Student: The target is a SCAN box domain-containing protein from the stickleback Gasterosteus aculeatus. What is its site like?

Target sequence: MAEEGFPESVRLGFDVGANLRLMPRFNEKDPDTFFTLFERVADARNWPDADRTVMLQCVLTGRAQEAYSALHASECMNYAKVKSAVLRDLLCHFNRWCSAASVESFDGLCDLIVLEQFKNLIPPRIAVYVSEQKAATALRAAELADDFVLTHKSGFGLNALDNTHHLH

Starting minibinder: MKKKEKKKIKNFGFFKKIKKYIKEITKEEVNKKRKGKKGGFTYKDAIKNALMNKKFLSKKEKKEFKEFFKEILKELKKQ

Folding the sequences together gives this model.
Amino acid sequence: MAEEGFPESVRLGFDVGANLRLMPRFNEKDPDTFFTLFERVADARNWPDADRTVMLQCVLTGRAQEAYSALHASECMNYAKVKSAVLRDLLCHFNRWCSAASVESFDGLCDLIVLEQFKNLIPPRIAVYVSEQKAATALRAAELADDFVLTHKSGFGLNALDNTHHLH
Amino acid sequence: MKKKEKKKIKNFGFFKKIKKYIKEITKEEVNKKRKGKKGGFTYKDAIKNALMNKKFLSKKEKKEFKEFFKEILKELKKQ
């Protein structure tokens, strides 16, 4: 009986819902801590690979979920392969971001971060102008923004939304 | 293999921390211009200050990040 089998199937199988309460939250910023805590619970509960991969899929978010979905069916039951795929995807996104910006040094990486943050902090009309000029460095973007202010008088600078944004 | 992947995960988390801190410094410097408190202070001044601020990282953190970035560059060049 399907209805009668749900409780016993859970006892014979693996109860994802009950186990979700034991899981750490996935944190892209600190995957080392996440996997350490996840594996501690899985080891204490003696979960086989199949159950580990199911639980991992349930707690992953965003692009990590997509990395799991792209695995071949024969790989989805192998925790080590699933974990490696998730980690590779996180690093691949970072590598693609650096490659697209032609980053070649630590200072170049810092410049790229400053440039992107600068565009998010200045008034949208100025940010569009800076982007249209294809500014490749933070200093060039700042120069363009200063030029815009000098040539387009201050009335446009009253965008209150830019004054209320906080980034942490 | 697990050791190498574990080190890559730790290094990626470290990069995210540094990225957040650089964004905070940039915000602080740009806000000085937006408030208009200093005559002659420009967006260029704000960005120069943000780029030159090295105080957000300890000596150990700078060394670890430079080593991590060298590994990333090597992988990017293997394409």
């Amino acid at each position: 009986m399907a209805e009668e089998g749900f409780p016993e199937s859970v006892r014979l199988g693996f109860d994802v819902g009950a186990n979700l309460r034991l899981m750490p939250r996935f944190n892209e910023k600190d995957p080392d801590t996440f996997f350490t805590l996840f594996e501690r619970v899985a080891d204490a509960r003696n979960w086989p690979d199949a159950d580990r991969t199911v639980m991992l899929q349930c707690v992953l978010t965003g692009r990590a979920q997509e990395a799991y979905s792209a695995l071949h069916a024969s790989e989805c039951m192998n925790y080590a392969k699933v974990k490696s795929a998730v980690l590779r995807d996180l690093l691949c996104h970072f590598n693609r971001w650096c490659s697209a910006a032609s980053v070649e040094s630590f200072d170049g990486l810092c410049d790229l971060i400053v440039l992107e943050q600068f565009k998010n902090l200045i008034p949208p009309r100025i940010a569009v102008y800076v982007s249209e000029q294809k500014a490749a460095t933070a200093l060039r973007a700042a120069e363009l923004a200063d030029d815009f202010v000098l040539t387009h008088k201050s009335g446009f600078g009253l965008n209150a939304l830019d004054n209320t944004h906080h980034l942490h | 293999m697990k050791k190498k992947e574990k080190k890559k995960i730790k290094n990626f988390g470290f990069f995210k921390k540094i990225k957040k801190y650089i964004k905070e410094i940039t915000k602080e410097e740009v806000n000085k211009k937006r408030k208009g408190k200093k005559g002659g202070f420009t967006y260029k001044d704000a960005i120069k200050n943000a780029l030159m601020n090295k105080k957000f990282l300890s000596k150990k953190e700078k060394k670890e990040f430079k080593e991590f970035f060298k590994e990333i560059l090597k992988e990017l060049k293997k394409q």

Tutor: The site is mostly helical, with hydrophobic patches bordered by polar and charged residues, and the binder lays three helices against it. All structures and binding effects here are computed predictions, not laboratory measurements.

Student: What comes of giving the binder arginine in place of Lys10 and Lys20, valine in place of Gly13, and alanine in place of Phe68?

Tutor: It comes out level in the prediction, so the start remains the current lead. Arg20 gains a hydrogen bond to target Thr33, while Ala68 loses the ring's contact with target Phe94, perhaps an even trade.

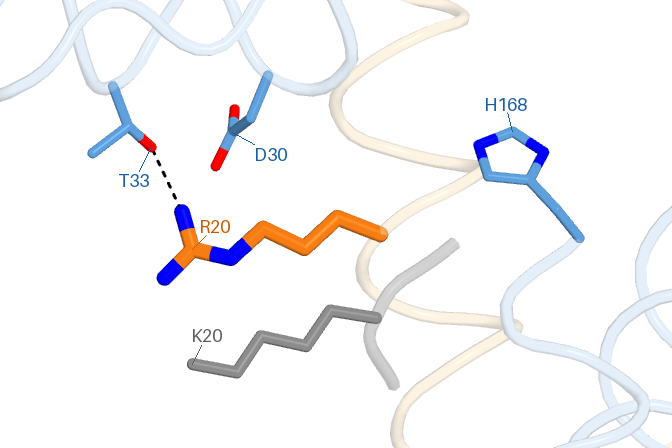
Arginine (orange) in place of binder Lys20 (gray), with target Asp30, Thr33 and His168 (blue). Here and below, any dashes link polar atoms that lie close in one sampled model; the text follows the consensus of the predictions, so the two can differ.

Student: And methionine in place of Phe15 and Lys48, glutamine in place of Val30, and valine in place of Thr42?

Tutor: That design falls behind. Val30 rests against target Phe118 and Leu121, whereas polar Gln30 finds no steady partner, a plausible cost. Binder Ile22 also loses contacts.

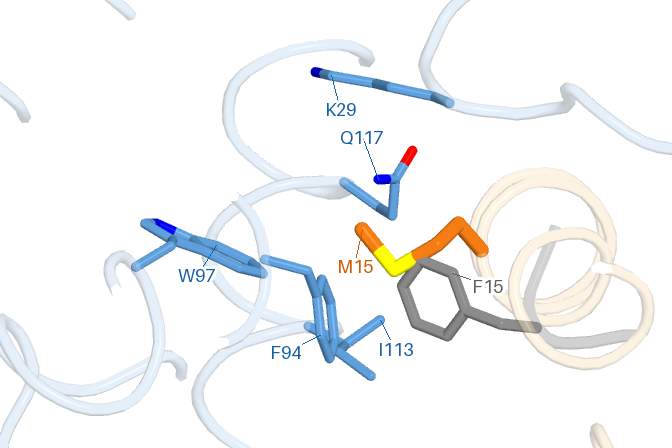
Methionine in place of Phe15 near target Phe94, Trp97 and Ile113, with the old binder overlaid on the new pose.

Student: What about leucine in place of Ile9, methionine in place of Val30, and arginine in place of Lys44?

Tutor: The prediction is essentially unchanged. Met30 keeps valine's hydrophobic contacts, and Arg44 preserves the salt bridge to target Glu143. Leu9 lets go of target Leu87.

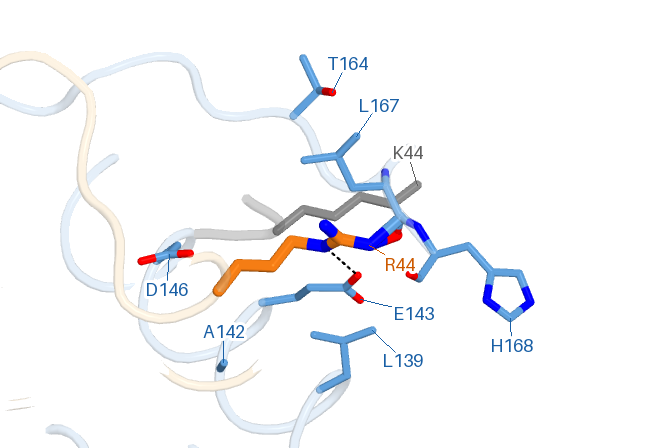
Arginine in place of Lys44, near target Glu143 and Asp146.

Student: Tryptophan in place of Ile22, lysine in place of Tyr43, and tyrosine in place of Leu73?

Tutor: This comes out far behind, and the binder cannot be placed reliably. Tyr43 normally nestles among target Phe118, Ile122, Ala142 and Ala145, where a charge probably fits poorly, though the other edits may contribute.

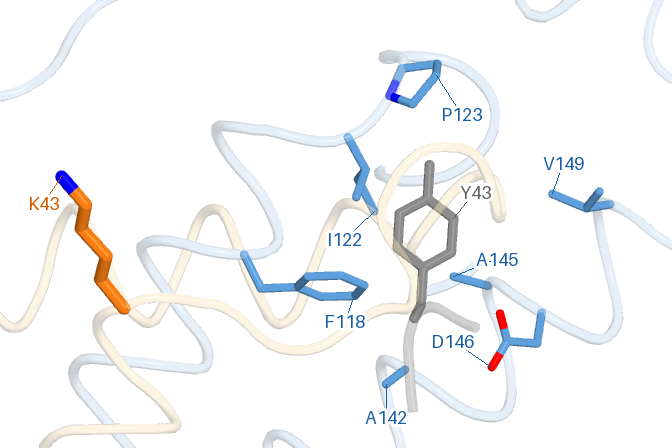
Lysine in place of Tyr43, overlaid on the earlier pose near target Phe118, Ile122 and Ala142.

Student: Leucine in place of Ile22, threonine in place of Lys23, isoleucine in place of Lys48, and tyrosine in place of Leu76?

Tutor: It roughly ties. Leu22 and Thr23 keep their predecessors' partners. Ile48 reaches target Leu139, but binder Ile47 and Leu51 lose it, and Tyr76 leaves target Asn95.

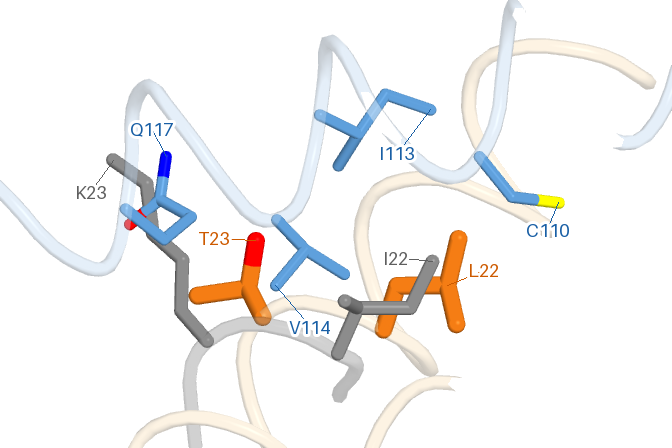
Leucine in place of Ile22 and threonine in place of Lys23, near target Ile113 and Gln117.

Student: Leucine in place of Phe12, isoleucine in place of Val30, aspartate in place of Glu67, and methionine in place of Ile72?

Tutor: Level again. Leu12 holds target Leu91 but loses Phe94, Ile30 behaves like valine, and Met72 trades target Asn95 for Leu91.

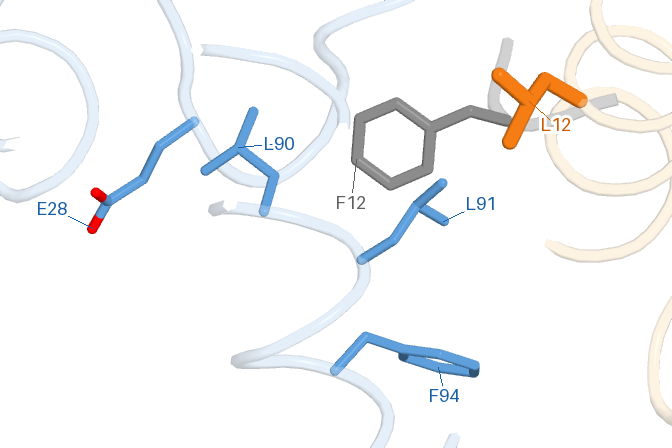
Leucine in place of Phe12, near target Leu91 and Phe94.

Student: How about methionine in place of Lys8 and Ile72, with glutamine in place of Ile9?

Tutor: This comes out ahead in the prediction and becomes the current lead. Where Ile9 leans on target Leu87, Gln9's amide hydrogen-bonds to target Asp32, Thr36 and Lys83, while Met8 covers target Leu87 and Leu91. Adding polar bonds while keeping that hydrophobic patch covered may explain the gain, although no edit is isolated.

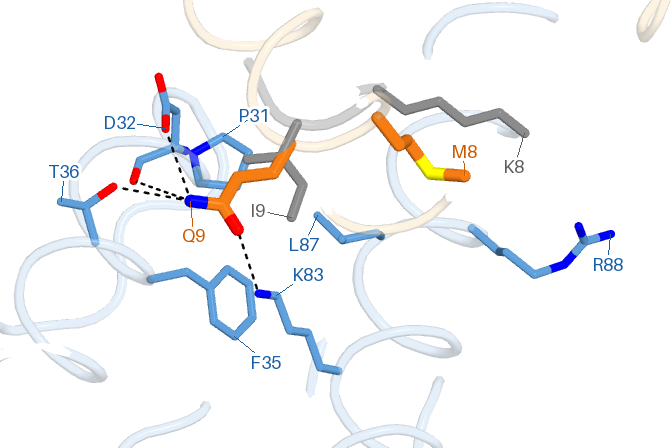
Glutamine in place of Ile9 and methionine in place of Lys8, near target Asp32, Thr36, Lys83 and Leu87.

Student: Aspartate in place of Glu5, phenylalanine in place of Met8, and isoleucine in place of Phe69?

Tutor: The design lands behind. Asp5 gains a salt bridge to target Arg88, but Phe8 loses target Leu87, Ile69 retains only target Phe94, and binder Gln9 sheds some hydrogen bonds. The disturbance around Gln9 may matter.

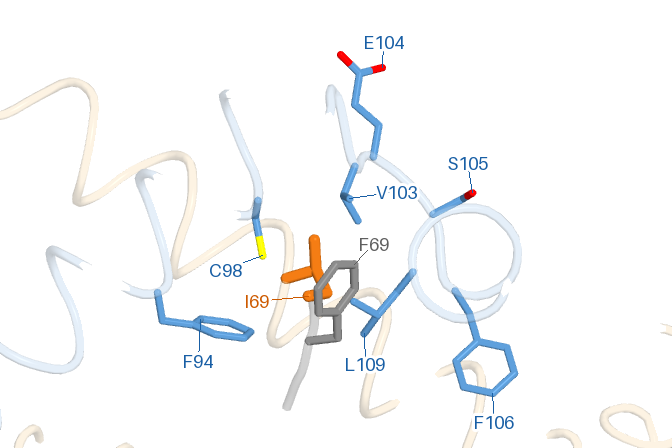
Isoleucine in place of Phe69, near target Phe94, Val103 and Leu109.

Student: Serine in place of Gln9, arginine in place of Lys10, and phenylalanine in place of Leu51?

Tutor: Also behind. Serine seems too short for glutamine's hydrogen bonds and only grazes target Asp32 and Leu87. Phe51 meanwhile exchanges the target's hydrophobic Val114 and Leu139 for Asp111.

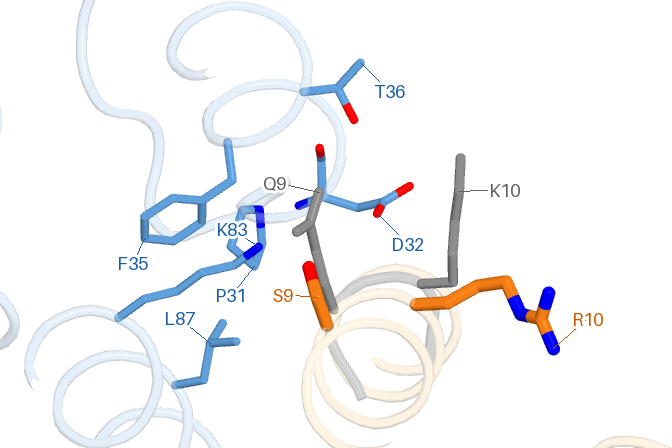
Serine in place of Gln9 and arginine in place of Lys10, near target Asp32 and Leu87.

Student: And arginine in place of Lys16, Lys44 and Phe65, with alanine in place of Val30?

Tutor: The prediction puts it far behind. Ala30 loses target Phe118 and Leu121, Arg65 loses target Leu109, and binder Gln9's bonding thins. Lost hydrophobic packing probably outweighs Arg16's added salt bridge to target Asp32. Arg44 keeps lysine's contacts.

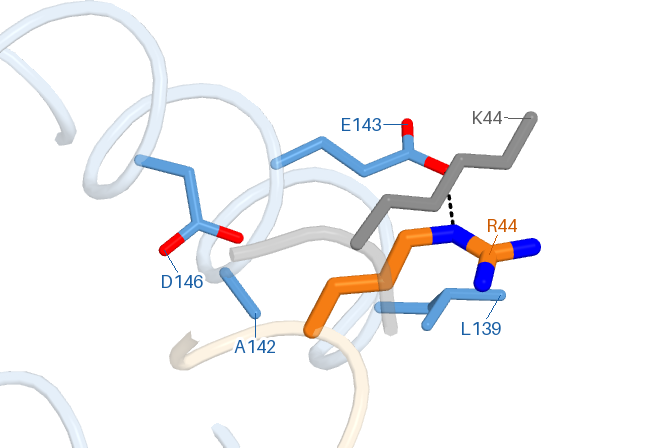
Arginine in place of Lys44, near target Leu139, Glu143 and Asp146.

Student: Lysine in place of Gly13, isoleucine in place of Phe15, and tyrosine in place of Phe69?

Tutor: That moves ahead, and all three edits carry forward. Lys13 lies against target Asp32, where a positive charge should suit. Yet Ile15 keeps only target Phe94 and Tyr69 only target Glu104, so the contacts do not fully explain the gain.

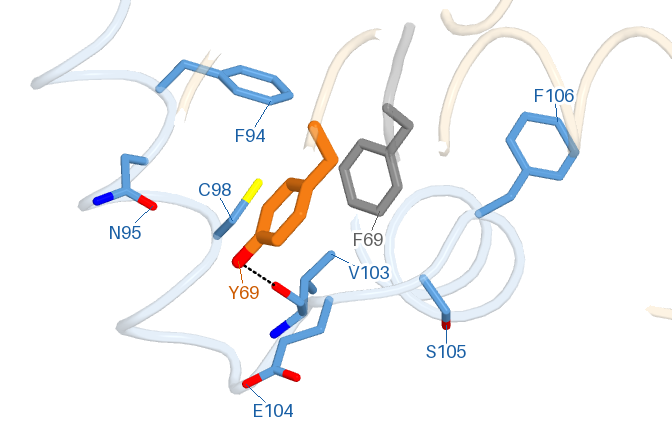
Tyrosine in place of Phe69, near target Phe94 and Glu104.

Student: Glutamine in place of Glu5, histidine in place of Lys16, arginine in place of Lys44, and threonine in place of Tyr69?

Tutor: It comes out ahead, becoming the current lead. Gln5 hydrogen-bonds to target Ser84 and the Ala80 backbone, and compact Thr69 settles against target Phe106 and Leu109. These gains may outweigh the salt bridge to target Asp30 that His16 gives up.

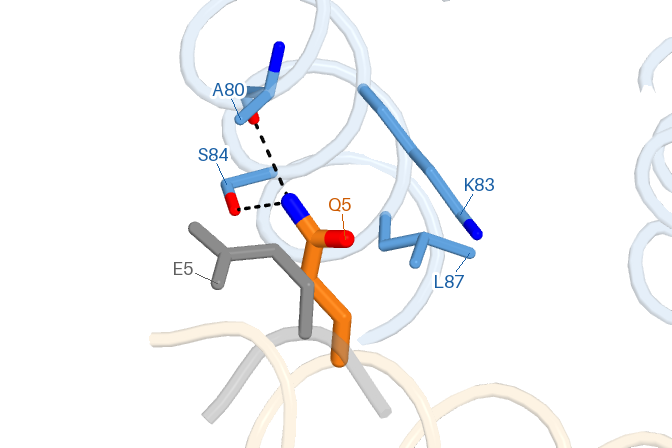
Glutamine in place of Glu5, near target Ala80, Lys83 and Ser84.

Student: What of aspartate in place of Lys66, tyrosine in place of Phe68, and methionine in place of Leu76?

Tutor: This design drops far behind. Asp66 hydrogen-bonds to the target's Phe106 backbone and Tyr68 to target Asn95, but the binder shifts, its Gln9 losing target Asp32 and its Ile15 losing target Ile113. The local bonds may come at the expense of overall fit.

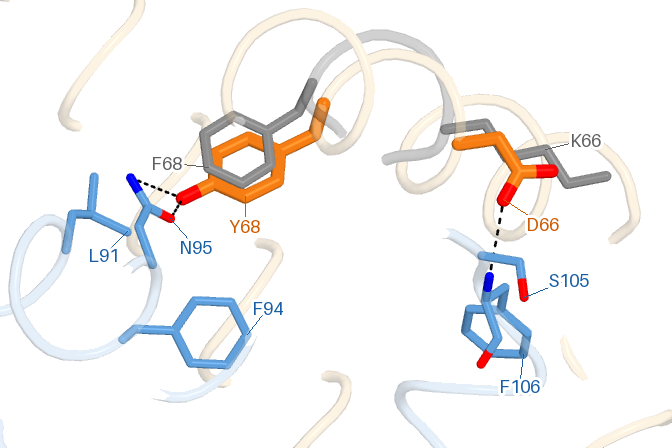
Tyrosine in place of Phe68 and aspartate in place of Lys66 near target Asn95 and Phe106, with the old binder overlaid on the new pose.

Student: Leucine in place of Gln5, tyrosine in place of Arg34, and arginine in place of Leu76?

Tutor: About even, so the current lead stands. Leu5 replaces hydrogen bonds with packing, while Tyr34 bonds to target Asp146 and Arg76 to the target's Val103 backbone, possibly compensating.

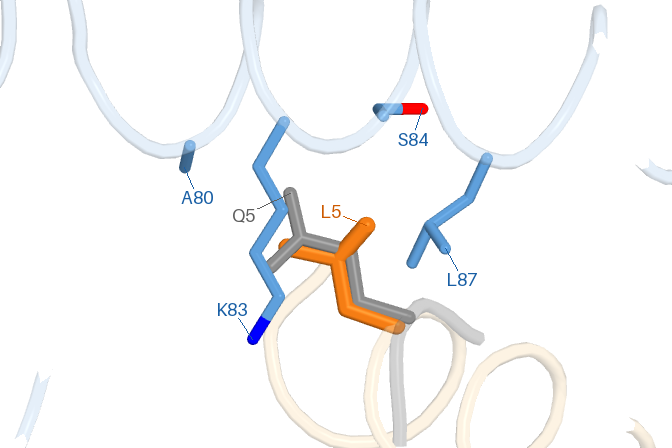
Leucine in place of Gln5, near target Ala80, Lys83 and Ser84.

Student: Methionine in place of Ile22, serine in place of Tyr43, and tyrosine in place of Leu73?

Tutor: It comes out behind. Ser43 hydrogen-bonds to target Asp146 but loses target Ile122 and Ala145, and the pose moves. The missing ring is a likely cause, though both designs that remove it also change positions 22 and 73.

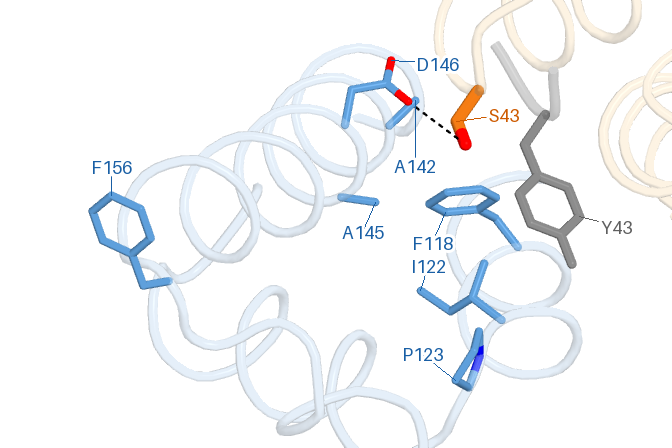
Serine in place of Tyr43, near target Phe118, Ile122 and Asp146.

Student: Which design is best overall?

Tutor: The current lead, which carries Gln5, Met8, Gln9, Lys13, Ile15, His16, Arg44, Thr69 and Met72. It comes out far ahead of the start in the prediction, with a confidently modelled interface.

Its sequence: MKKKQKKMQKNFKFIHKIKKYIKEITKEEVNKKRKGKKGGFTYRDAIKNALMNKKFLSKKEKKEFKEFTKEMLKELKKQ

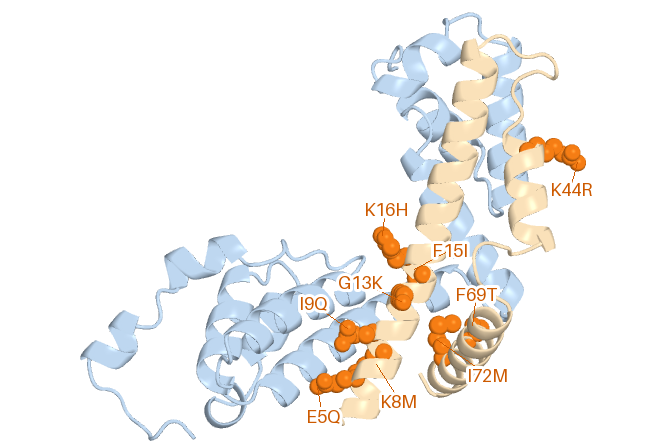
The final complex, with the target pale blue, the binder pale orange and side chains that differ from the start as orange spheres.

Student: So what does this target want from a binder?

Tutor: The predictions favor hydrophobic side chains along the target's helices: binder Tyr43 and Ile47 at target Phe118, Phe65 at target Phe106 and Leu109, and Met8, Phe12, Phe68 and Met72 around target Leu91 and Phe94. At the polar edges, they favor glutamine at binder position 9, reaching target Asp32 and Lys83, and either lysine or arginine at 44, facing target Glu143.

Because the edits come in groups, the warnings are inferences. The predictions disfavor shortening binder Gln9, putting small or charged residues at 43, charging 65, making 30 tiny or polar, and adding hydrogen bonds at the price of shifting the whole binder.